The target is a DUF1871 family protein.

Target sequence: MSVNRGFKLFRNEIRCIINKYDPFHLTNYGAPEDEYDAEVDRVLSFLVNKKNDRPLYEQIKQVFFDSFGKDVLFCNYKKLAKELREVCKKYKY

Starting binder sequence: MENYSEEEYRKIGRKIAVLIHSYEIYGKYKSLEEYLKDIKEVLKEYPEIAELVIEKAKSLEDVKEVLVSILINIFALRKELKAQ

Modelled complex:
């Protein structure tokens, strides 16, 4: 598997998990699969850059807070971070 | 509804979602007047959308339901624009 194809598969799994958690509750209104892609890409940068001392769930929560300017309380960011970390292990990131 | 670009509809949709959540999640408004005032401020660059909400709303819940309807339409319109 080429590095480009492997990363596309990795990114797609991250995207699917973030869409499942739906931090802004947009799915019920018909949000498309790419609605969260800006946030997905910011989260990906944190997942592959391991030099930040903050817990992953705090970094993820901050991404969505920055995007909405509001505290989004109906998402379990700790559980989300755990699932994303498992995908990282699967793809050896 | 005006003929906006897909990216403009994305921005409008995020503003409408914030207004929905301000009512439903954060319980921000004590009166219809407060909600409509915030709608005018948040949507000040899109007054025709703000007026659509104001024209149709009789209560706090009505305002939220009109905003939900608009958001659903925005996602549908964005989907059509992407298919072109």
């Amino acid at each position: 598997m080429s590095v480009n194809r492997g990363f596309k598969l990795f990114r797609n799994e991250i995207r699917c998990i973030i869409n499942k958690y739906d931090p802004f509750h947009l799915t019920n209104y018909g949000a498309p699969e790419d609605e969260y892609d800006a946030e997905v890409d910011r989260v990906l940068s944190f997942l592959v850059n391991k030099k930040n001392d903050r817990p992953l769930y705090e970094q993820i929560k901050q991404v969505f807070f920055d995007s909405f300017g509001k505290d989004v309380l109906f998402c379990n960011y700790k559980k989300l971070a755990k699932e994303l970390r498992e995908v990282c292990k699967k793809y050896k990131y | 509804m005006e003929n906006y670009s897909e990216e403009e509809y994305r921005k409008i949709g995020r503003k409408i979602a914030v207004l929905i959540h301000s009512y439903e999640i954060y319980g921000k408004y004590k009166s219809l007047e407060e909600y409509l005032k915030d709608i005018k401020e948040v949507l000040k660059e899109y007054p025709e959308i703000a007026e659509l909400v104001i024209e149709k709303a009789k209560s706090l819940e009505d305002v939220k339901e009109v905003l939900v309807s608009i958001l659903i339409n925005i996602f549908a319109l964005r989907k059509e624009l992407k298919a072109q």

All structures here are computed, so read every effect on binding as a prediction, not a measurement.

## Round 1: R14Q

R14Q, in the binder's first helix, ranks lower than the starting design. Arginine forms salt bridges with target E35 and E39, hydrogen bonds to the E35 backbone, and lies against F24 and F68. Glutamine keeps only F68, probably being too short and lacking the charge for this acidic patch.

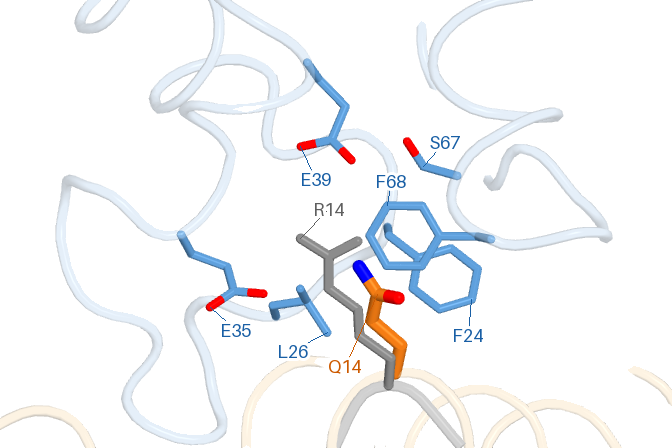
R14Q near target F24, E35, E39 and F68, with the old side chain gray, the new one orange and target residues blue. Dashes in these pictures mark polar contacts in a single prediction; only those that persist from model to model count as bonds in the text.

## Round 2: R78A and K82Y

R78A with K82Y, both in helix 4, scores level with the starting design, which stays the current lead. Their salt bridges to target E35 and D34 disappear, while binder R10 picks up D34 and K79 meets P32. The original bridges may contribute little, or the new contacts may compensate.

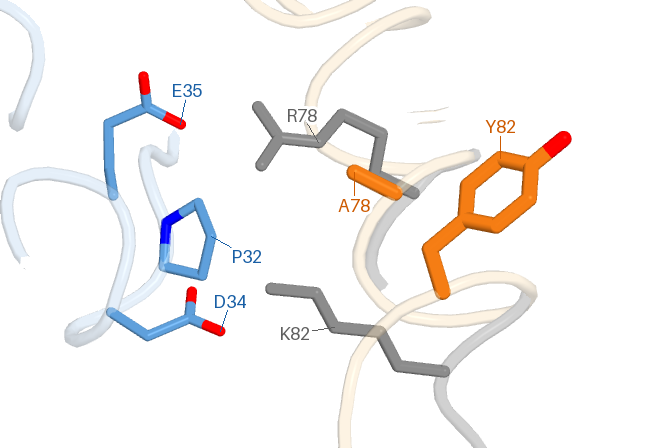
R78A and K82Y with target P32, D34 and E35.

## Round 3: V68A

V68A is predicted to boost binding and becomes the current lead. Either side chain at this helix 4 position touches target Y29, but with alanine, binder I20 reaches the tyrosine too. Trimming the side chain may let the ring settle more snugly between the binder's helices.

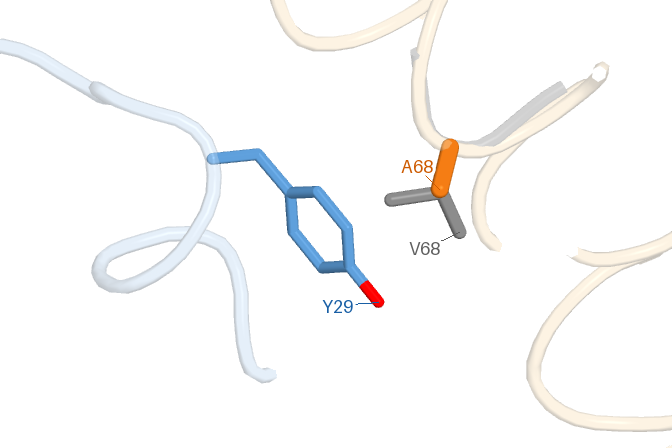
V68A beside target Y29.

## Round 4: R14Y and A68M

Together, R14Y and A68M underperform the current lead in silico. Tyrosine touches target L26 and F68 and hydrogen bonds to E35, but cannot replace arginine's salt bridges. Methionine still meets target Y29, restoring bulk where a smaller residue was favored. Either mutation could be responsible.

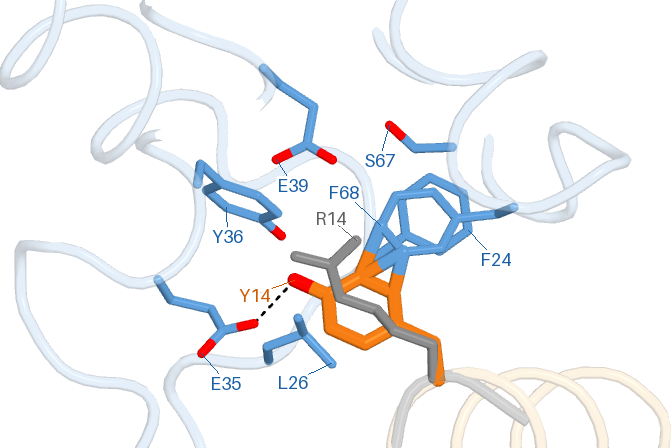
R14Y with target F24, L26, E35, E39 and F68.

## Round 5: L71N and R78K

The helix 4 pair L71N and R78K ranks far lower. Lysine preserves the salt bridge to target E35. Asparagine remains against target Y29, though binder A68 loses touch with that ring. A polar amide in a hydrophobic cluster is the likelier cause, especially as round 2 tolerates losing R78, but neither mutation is tested alone.

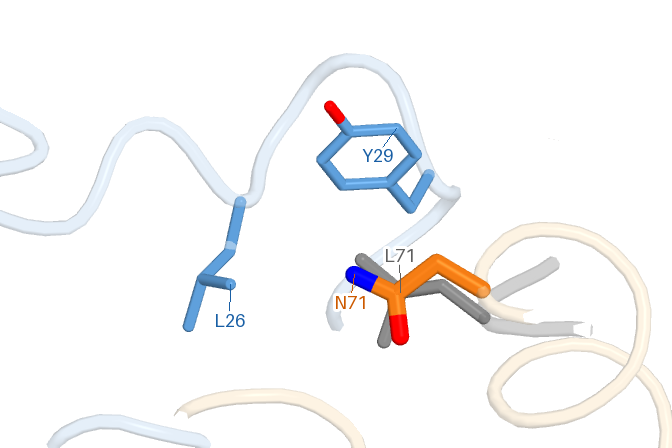
L71N beside target L26 and Y29.

## Round 6: F75L

F75L is expected to hurt binding. From helix 4, phenylalanine spreads across target L26, Y29, G30, A31, P32 and E35, whereas leucine reaches only Y29 and A31. Binder L71 picks up L26, but a broad, flat ring appears to cover this surface better than a branched side chain.

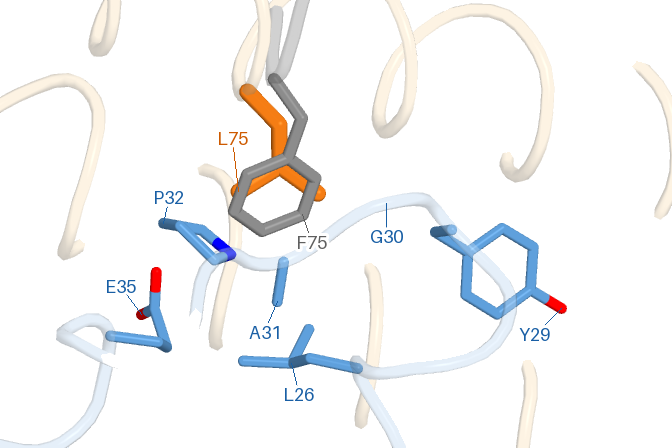
F75L with target L26, Y29, G30, A31, P32 and E35.

## Round 7: H21N and A76K

H21N with A76K scores above the current lead, and both are carried forward. In helix 1, asparagine retains histidine's hydrogen bond to the target F24 backbone and its contact with F74. It gives up target H25, which binder I25 now touches. Position 76, in helix 4, has no lasting target contact before or after. This round cannot divide the credit.

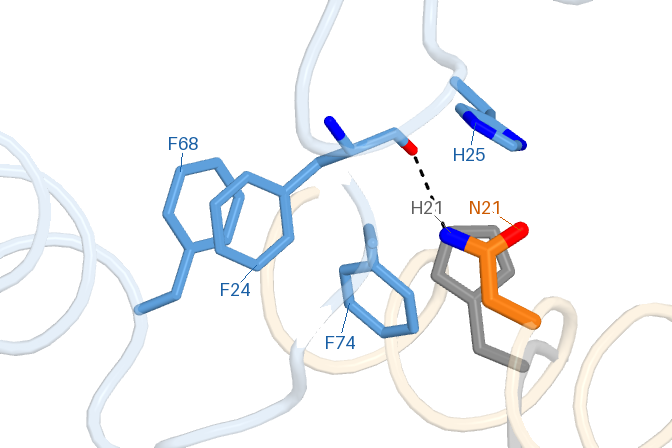
H21N with target F24, H25 and F74.

## Round 8: I25A and L71F

Combining I25A and L71F is predicted to diminish binding sharply. In the binder's loop, alanine keeps target F74 but loses H25. Phenylalanine at 71 adds target L26 to its Y29 contact, while binder F75 loses both. The new ring may be displacing its neighbor, although the loop mutation could also contribute.

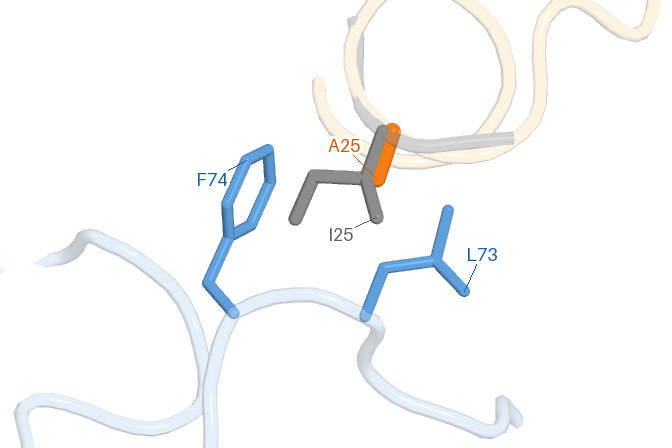
I25A with target L73 and F74, the old binder overlaid on the new pose.

## Round 9: I25P

I25P leaves the ranking essentially unchanged and is not kept. Like alanine, proline touches target F74 and lets go of H25. That lost contact therefore seems an unlikely explanation for the previous round's drop.

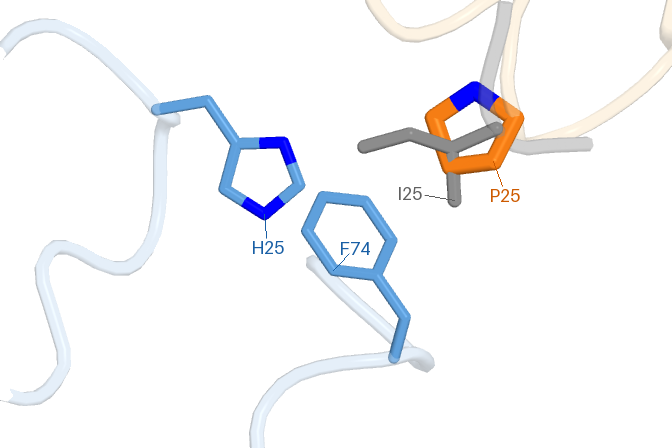
I25P beside target H25 and F74.

## Round 10: I20W

I20W, in helix 1, scores far below the current lead. Isoleucine simply rests against target Y29. Tryptophan adds a hydrogen bond to it and a contact with H25, but binder F75 loses target E35 and binder R10 loses its salt bridge to E39. The large indole may push the surrounding interface out of register, outweighing its own gains.

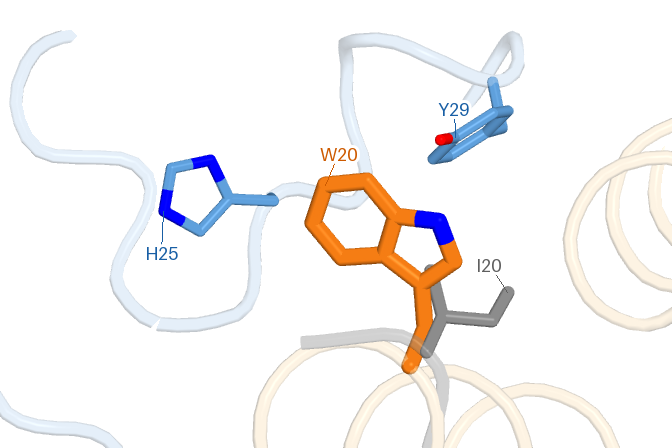
I20W with target H25 and Y29.

## Round 11: Y26W

Y26W neither helps nor hurts in the prediction, so the current lead stands. In the binder's loop, tyrosine touches target F74 and hydrogen bonds to the backbone of L73 and F74. Tryptophan bonds to the D71 backbone instead. The easy exchange suggests that tyrosine's particular contacts are dispensable.

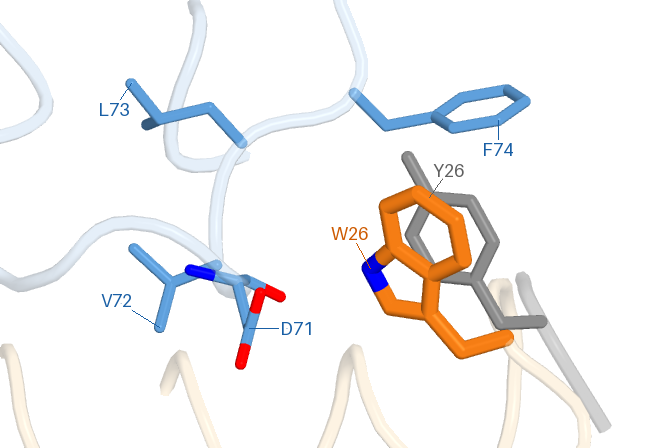
Y26W with target D71, V72, L73 and F74.

## Round 12: I25V and L71F

I25V with L71F underperforms by a wide margin in silico. Valine keeps target F74 and loses H25, as the tolerated proline does. F71 again reaches target L26 while binder F75 loses it, and binder I72 parts from target Y29. L71F is common to this large drop and that of round 8, making crowding at 71 the likely cause, though it is never isolated.

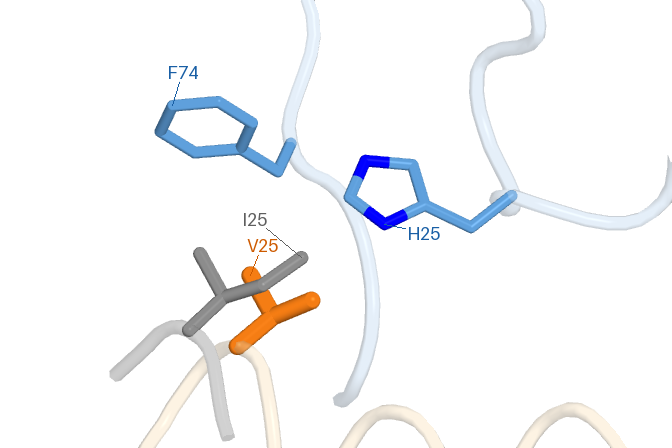
I25V beside target H25 and F74.

## Round 13: F75R

F75R ranks far lower than the current lead. Arginine hydrogen bonds to the backbone of target L26, N28 and Y29 and still touches A31 and P32, but the ring's wider nonpolar coverage is gone. Polar bonds seem a poor trade here, perhaps because tucking a charge against this surface means stripping away its water.

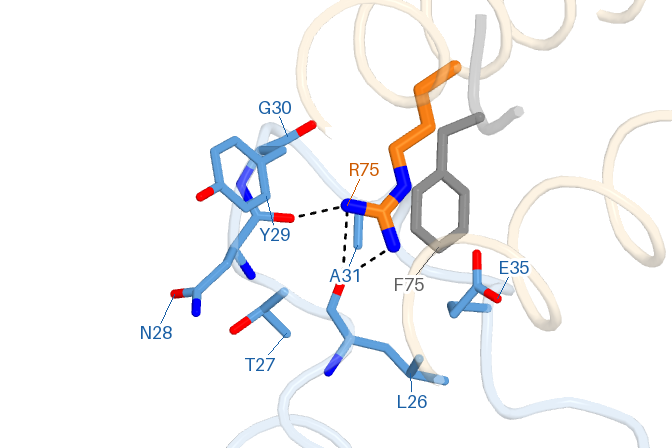
F75R with target L26, N28, Y29, G30 and A31.

## Round 14: Y26P

Y26P outperforms the current lead in silico and takes its place. Tyrosine's interactions with target L73 and F74 vanish, and proline makes no persistent contact of its own, so the contacts do not explain the gain. Proline restricts backbone motion and might hold the binder's loop in a favorable shape.

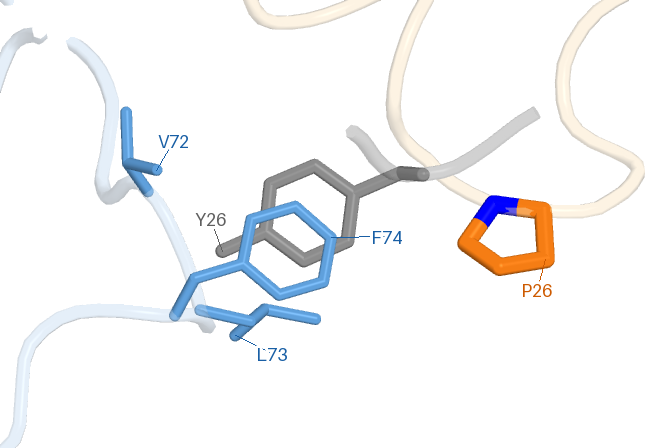
Y26P near target V72, L73 and F74.

## Round 15: N21I

N21I scores about even with the current lead, and asparagine stays. Isoleucine replaces the hydrogen bond to the target F24 backbone with nonpolar contact to the same residue. Either way of engaging F24 appears acceptable.

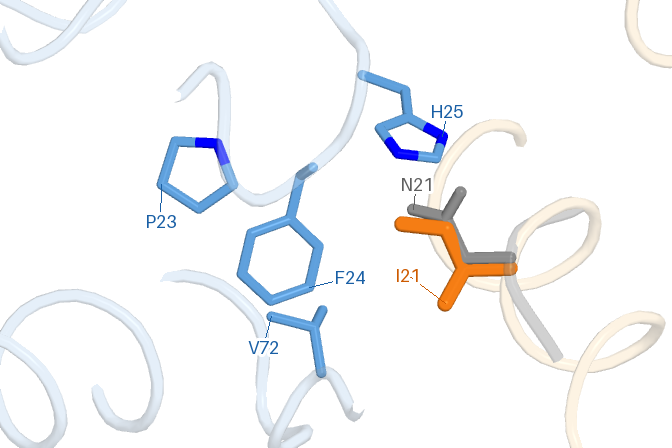
N21I with target P23, F24, H25 and V72.

## Round 16: N21H

Restoring histidine with N21H is expected to hurt binding. The bond to the target F24 backbone survives and contact with H25 returns, but binder V18 loses F24. The ring may fit less comfortably than asparagine or isoleucine. This supports a role for H21N in round 7, while leaving the effect of A76K unknown.

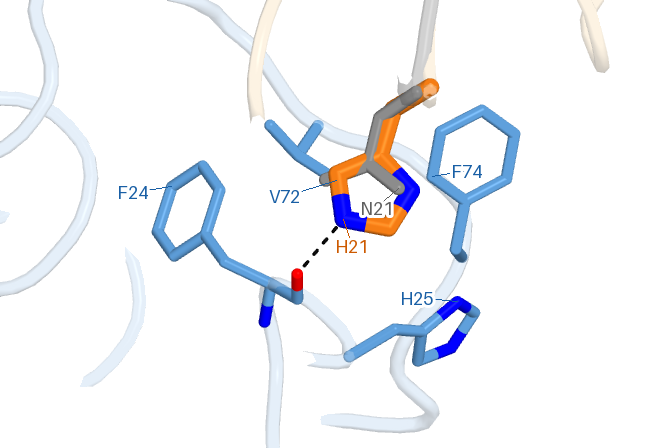
N21H with target F24, H25, V72 and F74.

## Round 17: I72L

I72L makes no clear difference to the ranking and is not retained. Both residues lie against target Y29 from helix 4, suggesting that this position accepts either branching pattern in a hydrophobic side chain of this size.

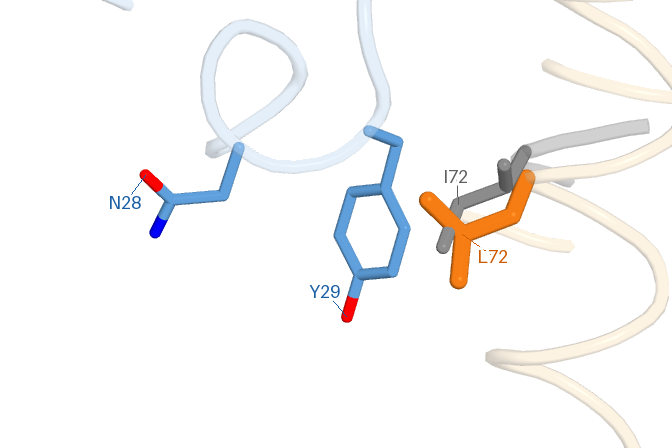
I72L beside target N28 and Y29.

## Round 18: A17I and F75W

A17I with F75W scores far below the current lead. In helix 1, alanine only grazes target F24 and L26, while isoleucine presses against L26 and F68. Tryptophan covers much the same surface as phenylalanine and hydrogen bonds to target E35. However, binder V18 loses target F24 and K70, and binder L71 loses Y29. Added bulk at either position may be wedging the surfaces apart.

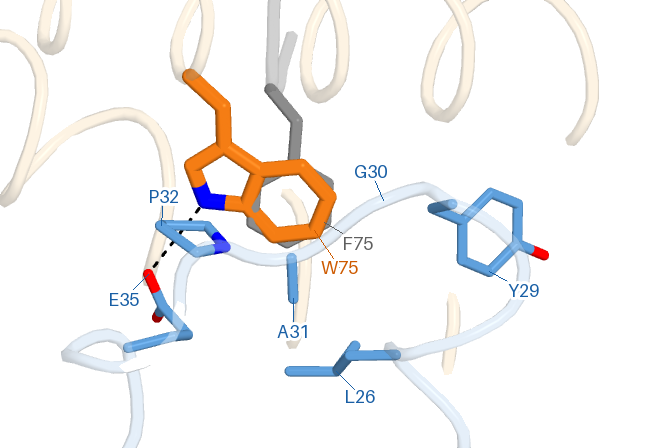
F75W with target L26, Y29, G30, A31, P32 and E35.

## The resulting design

The best design is the one from round 14, carrying H21N, Y26P, V68A and A76K. It ranks far higher than the starting design, and its interface is modeled with confidence.

Final binder sequence: MENYSEEEYRKIGRKIAVLINSYEIPGKYKSLEEYLKDIKEVLKEYPEIAELVIEKAKSLEDVKEVLASILINIFKLRKELKAQ

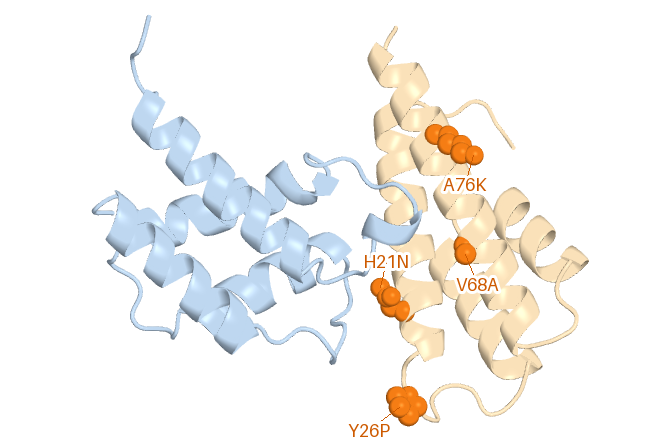
The final complex, with the target pale blue, the binder pale orange and side chains that differ from the start as orange spheres.

## What this target favors

The predictions favor a close hydrophobic fit around target Y29, supplied by binder I20, A68, L71 and I72. Alanine is preferred to valine at 68, and isoleucine or leucine serves at 72. Position 71 does best as leucine, although its alternatives appear only in paired mutations. Next door, phenylalanine is the favored side chain at 75 for covering target Y29 through P32.

In helix 1, the models favor arginine at 14, pairing with target E35 and E39 while lying against F68. Binder V18 adds contact with target F24, F68 and K70, and position 21 engages F24 better as asparagine or isoleucine than as histidine. The binder's loop tolerates proline at 25 and favors it at 26. The salt bridges from binder R78 and K82 appear replaceable.

The predictions argue against removing the charge at 14, shrinking or charging the side chain at 75, and putting tryptophan at 20. They also suggest caution with added bulk at 17, 71 or 75, since a larger residue can gain contacts of its own while its neighbors lose theirs.